User: What surface does this nanobody cover on its target, a hemerythrin domain-containing protein from Paenibacillaceae?

Target: MKEHMSTTLFTTIGHPLYELNEAVQRLEEEHVFLQEQLSELYGKAKAIGLNEDVINWGGALRDLRNNAAAFQRDLEGHMNWEEEAMFPMIAWYFGEELQQFTLMEQEHELAELFIDAYLEAVEGIVKPVDGMEAREMASYLLQAHAILNNHFRKEKEIITAMTDRSNNYGGF

Starting nanobody: QLQLVESGGGLVQAGGSMRLSCAASGSIINDAMGWHRQAPGKQRELVAAILKEVTFYDDSVKGRFTISRDNTKNTVYLQMNSLKVEDTAVYYCARASKSSGNPFYWGQGTQVTVSS

Predicted complex (target, then binder):
Amino acid sequence: MKEHMSTTLFTTIGHPLYELNEAVQRLEEEHVFLQEQLSELYGKAKAIGLNEDVINWGGALRDLRNNAAAFQRDLEGHMNWEEEAMFPMIAWYFGEELQQFTLMEQEHELAELFIDAYLEAVEGIVKPVDGMEAREMASYLLQAHAILNNHFRKEKEIITAMTDRSNNYGGF
Amino acid sequence: QLQLVESGGGLVQAGGSMRLSCAASGSIINDAMGWHRQAPGKQRELVAAILKEVTFYDDSVKGRFTISRDNTKNTVYLQMNSLKVEDTAVYYCARASKSSGNPFYWGQGTQVTVSS
Repeated sequence: MKEHMSTTLFTTIGHPLYELNEAVQRLEEEHVFLQEQLSELYGKAKAIGLNEDVINWGGALRDLRNNAAAFQRDLEGHMNWEEEAMFPMIAWYFGEELQQFTLMEQEHELAELFIDAYLEAVEGIVKPVDGMEAREMASYLLQAHAILNNHFRKEKEIITAMTDRSNNYGGF
Repeated sequence: QLQLVESGGGLVQAGGSMRLSCAASGSIINDAMGWHRQAPGKQRELVAAILKEVTFYDDSVKGRFTISRDNTKNTVYLQMNSLKVEDTAVYYCARASKSSGNPFYWGQGTQVTVSS
């Protein structure tokens, strides 16, 4: 029975509810961190191509590429932790099948494709980039932003629904 | 060398419906496929996307538009209902894949004009 895991609750470190609470807290903290980075990325991407006095946006796009690559590394680390540790823990604790997380993992893949599209577009710059071209390249990050905001919201809703079932067992 | 050909655009009255199709020249089963739109003077924006079983919709079209695909025909569809004047744009089919260095790939676009 899943509730029998609670019989290890004797210290702050061995406690199954402690481990679940720690994972949820980590999820929330990492989402705040990632959402802050994503918001900064969005703001910079939205500004690309708007200054008519700028005739070549290549430098700004490459600077933004560095920020986007750093964000991608942090995002990948978070997503790997979710897929390898948190989703299995939640599935096992609540008696759920991992298939419920398949859509969330596919959303991870979808978001990364748009980030990759930006990184590849900037890598391919061989000529000065005018404002219209720059705005088109930056739009990949705006699209990733839209996908990820939707993803973080849905993920929170799913995890909250599962912890509500834990409350039915008298847990949280 | 994948080719994407959009069809189905045109003029429609507000409140009406329209279905866009995007035929790909090769397999799309493992690809992210999407519809983007660009209104005059605006950046191209993602409207809907599909990857395997997951779908995404921009908030402005959620509940009105439905993306789907037929992998046996290598075709992606966008069913657009309850159309608004604000939906007027050139609609582009798009494909992205992680495999083989394939870039993010655009079709030629099809004009959708919604009149009041």

Advisor: It covers a helical face where the target's L110, L113, F114, Y140 and I147 form a largely hydrophobic patch, alongside polar Q106, E109 and Q143. Numbering runs sequentially along each chain. All structures and binding effects here come from computed models, not measurements. Each variant is compared with the reference, the best design so far.

User: What does T55R do in the binder's CDR2?

Advisor: It is predicted to be harmful. Threonine only grazes target K154, and the arginine variant has no reliable pose. Repulsion between the two positive charges is one possible cause.

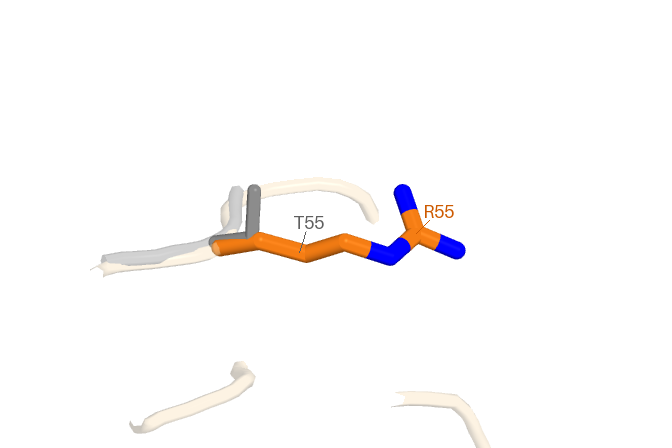
T55R overlaid on the reference pose, with the old side chain gray and the new orange; target residues, blue in close-ups, are too distant to appear. These views use one predicted model apiece and draw its polar contacts as dashes; the text follows the consensus of the predictions, so the two can differ.

User: And A49P and E53R in CDR2, with F104L in CDR3?

Advisor: The modelled interface deteriorates. In the reference, A49 rests on target L110, the E53 backbone hydrogen-bonds to target Q106, and F104 lies against target F114, A117 and Y140. The variant cannot be placed confidently, and no single substitution can be blamed.

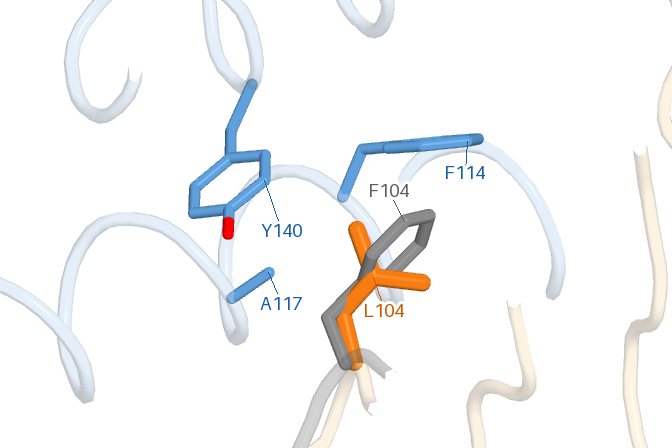
F104L beside target F114, A117 and Y140.

User: What about E53L, V54L and T55D, all in CDR2?

Advisor: They give a predicted gain and become the reference. L54 keeps valine's contacts with target Q106 and E107 and also reaches L103 and L110. Position 53 retains its backbone bond to Q106, while D55 makes no lasting contact. The longer leucine at 54 plausibly fills space better, though its contribution is not isolated.

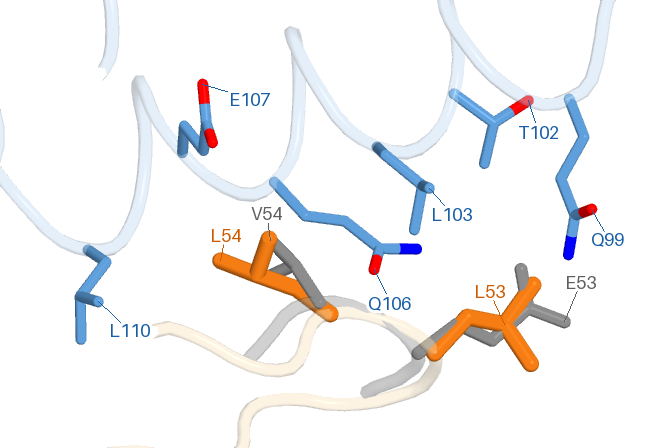
V54L and E53L near target L103, Q106, E107 and L110.

User: How does K52Y fare in the same loop?

Advisor: It brings a predicted loss. Tyrosine still leans on target Q106, but being neutral, it cannot keep lysine's salt bridge to target E109, which probably explains the difference.

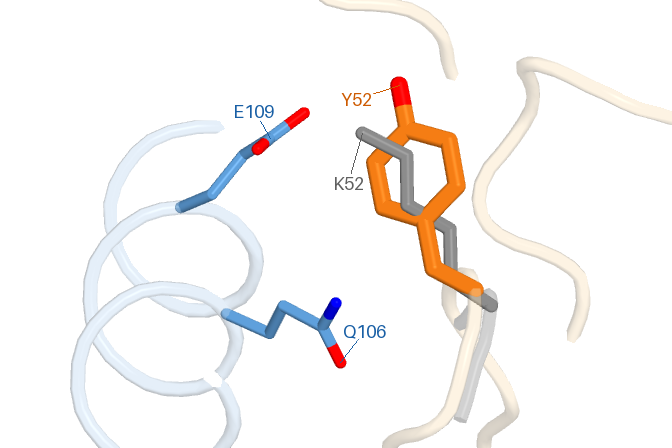
K52Y with target Q106 and E109.

User: And A32W in CDR1?

Advisor: The modelled interface deteriorates sharply. Alanine just brushes target L110 and L113, and no dependable pose emerges with tryptophan. There may be too little room for its double ring.

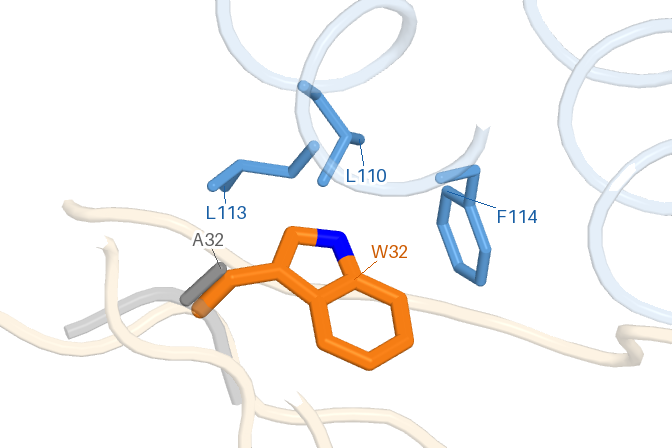
A32W near target L110, L113 and F114.

User: Back in CDR2, what does L54K do?

Advisor: It is predicted to be very harmful. Leucine fits against target L103, Q106, E107 and L110, whereas the lysine variant's placement is uncertain. Despite the nearby glutamate, putting a charge between two target leucines is probably costly.

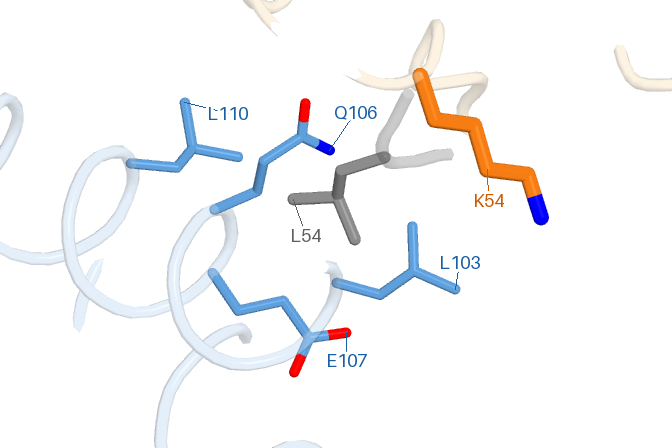
L54K among target L103, Q106, E107 and L110.

User: What about L54F?

Advisor: This is also a large predicted loss, with no trustworthy pose. Phenylalanine is hydrophobic, but its rigid ring may not fit where branched leucine meets target L103 and L110.

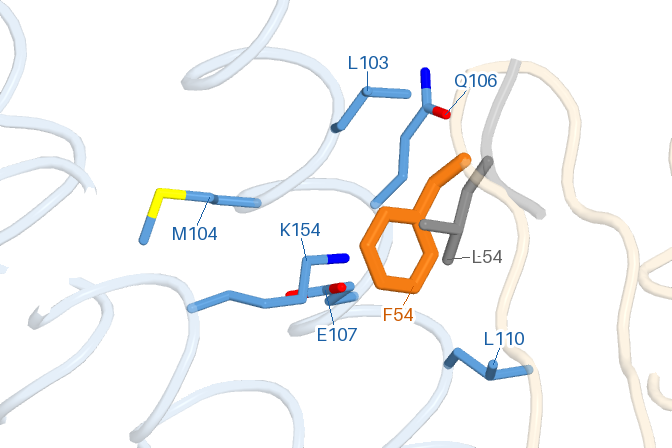
L54F overlaid on the reference pose, near target L103, Q106, E107 and L110.

User: And L53E, restoring the starting residue next door?

Advisor: The modelled interface improves, making this the reference, with L54 and D55 retained. Glutamate keeps the backbone bond to target Q106 and adds packing and another hydrogen bond there, plausibly because its carboxylate suits glutamine's amide. Elsewhere, binder K98 gains contact with target L113. This suggests the earlier triple substitution gained despite E53L.

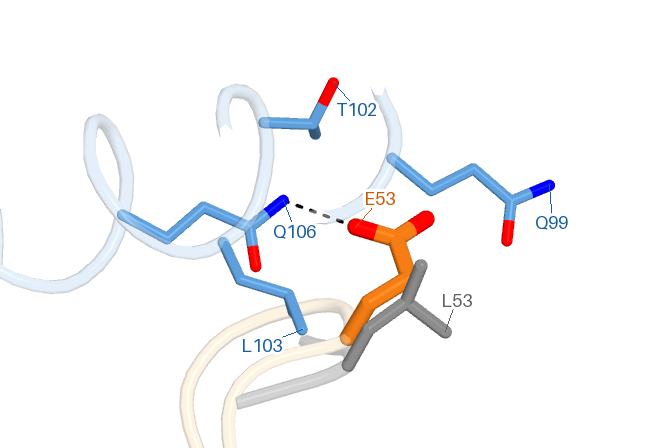
L53E near target Q99, T102, L103 and Q106.

User: What happens with L54Y and F56S in CDR2, plus F104W in CDR3?

Advisor: Together they are predicted to be very harmful. Y54 adds a hydrogen bond to target E107, and W104 trades target A117 for L110 while adding a backbone bond to Y140. However, F56 sat against target L110, I147 and N150, and serine scarcely reaches I147. The binder also loses salt bridges from K52 to target E109 and from D59 to target R153, plus Q43's bond to the target R135 backbone. The new bonds apparently cannot offset these losses, though the substitutions' effects cannot be separated.

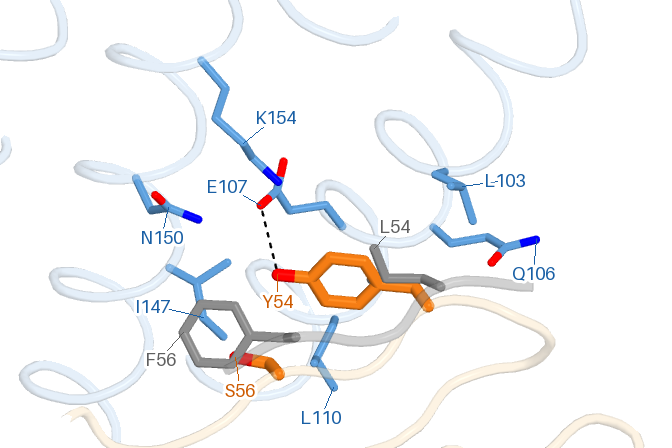
L54Y and F56S with target Q106, E107, L110, I147 and N150.

User: How about N102G in CDR3?

Advisor: It is predicted to be helpful and joins the reference. Asparagine has no stable target contact, and glycine only skims target A117 and E120, so these contacts explain little. Glycine's backbone freedom may help the loop settle.

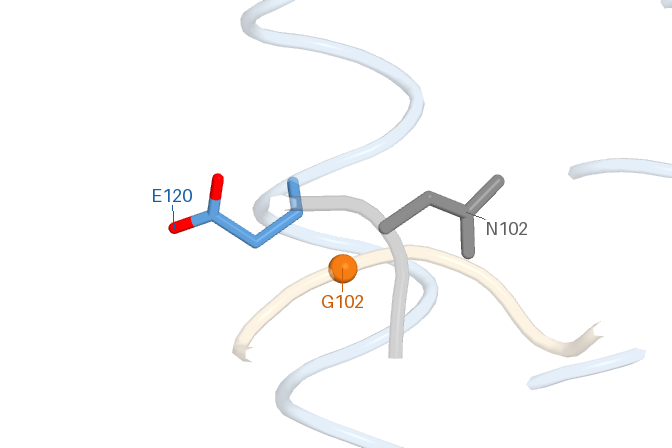
N102G beside target E120.

User: And E53L and L54S in CDR2, with A96E in CDR3?

Advisor: The predicted loss is large, and the pose is unresolved. The variant removes E53's side-chain bond to target Q106, shrinks the leucine that meets target L110, and puts a charge where alanine grazes target L113. Any of these could contribute.

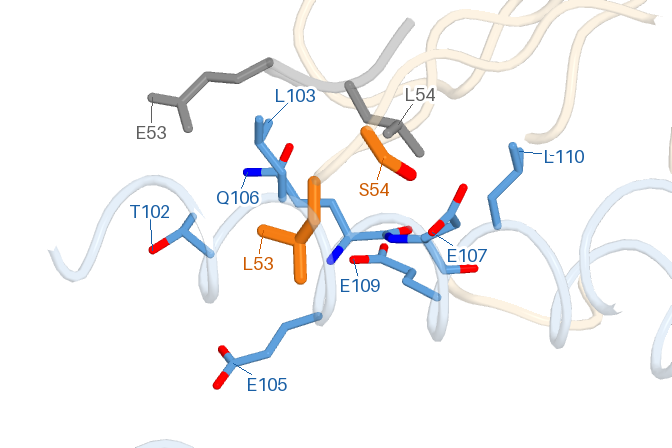
L54S and E53L overlaid on the reference pose, near target L103, Q106, E107 and L110.

User: What does F104M do in CDR3?

Advisor: It is predicted to be harmless, and the reference keeps F104. Methionine holds onto target F114, A117 and Y140, but loses the L113 contact and the backbone bond to Y140. A flexible hydrophobic chain seems able to stand in for the ring.

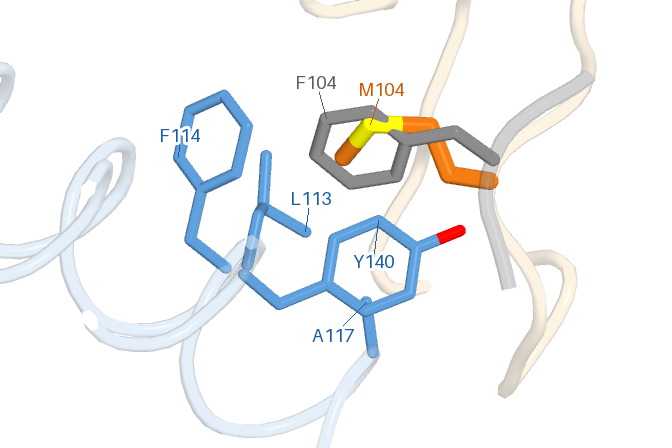
F104M with target L113, F114, A117 and Y140.

User: What about E53Y and L54S in CDR2, with K98H in CDR3?

Advisor: The modelled interface deteriorates greatly. In the reference, E53 bonds to target Q106, L54 meets target L110, and K98 forms a salt bridge with target E112; the variant has no convincing pose. Both variants containing L54S fare badly, which casts suspicion on serine without isolating it.

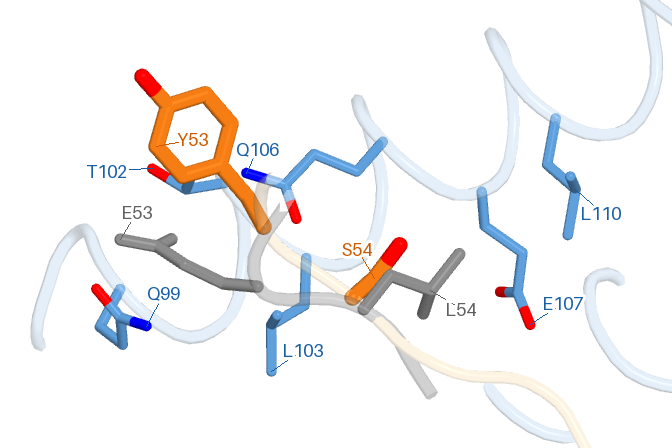
L54S and E53Y overlaid on the reference pose, near target L103, Q106, E107 and L110.

User: And K52R in CDR2?

Advisor: The prediction is essentially unchanged, so K52 stays. Arginine preserves both the packing on target Q106 and the salt bridge to E109. Set beside K52Y, this suggests that positive charge is what matters here.

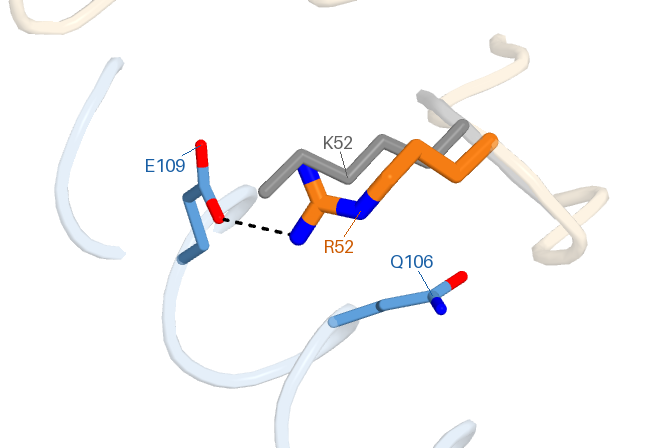
K52R with target Q106 and E109.

User: How does S97M fare in CDR3?

Advisor: It is predicted to be neutral and is not carried forward. Serine has marginal contact with target L113, and methionine finds no steady partner. Binder F56 gains contact with target L110 while K98 loses its salt bridge to target E112, changes that may cancel.

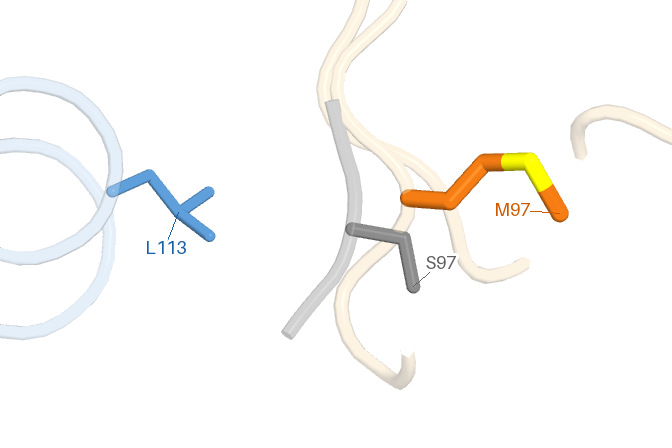
S97M near target L113.

User: Which design ranks highest overall?

Advisor: The one carrying V54L, T55D and N102G, whose interface is confidently modelled and ranks far above the start: QLQLVESGGGLVQAGGSMRLSCAASGSIINDAMGWHRQAPGKQRELVAAILKELDFYDDSVKGRFTISRDNTKNTVYLQMNSLKVEDTAVYYCARASKSSGGPFYWGQGTQVTVSS

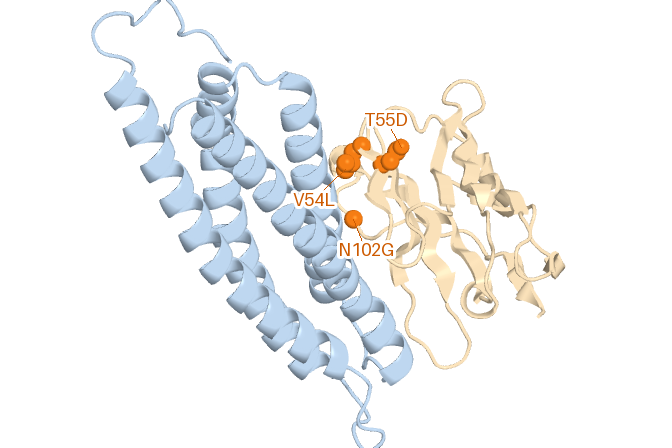
The whole complex, with the target pale blue, the binder pale orange and the side chains that differ from the start as orange spheres.

User: What does this target want from a binder?

Advisor: The predictions favor hydrophobic cover across its helices: binder A49 and L51 on target L110, L46 on F114 and I147, F56 on A146 and I147, and W106 on Y140. At binder position 104, either phenylalanine or methionine covers target F114, A117 and Y140. Leucine is the favored residue at 54, reaching target L110 while its backbone bonds to Q106.

Around that core, they favor glutamate at 53 for target Q106, lysine or arginine at 52 for target E109, and glycine at 102. Binder H36, Q43 and K98 add polar links to target Q143, R135 and E112, respectively. The predictions argue against lysine or phenylalanine at 54, tryptophan's bulk at 32, arginine at 55 and giving up the positive charge at 52.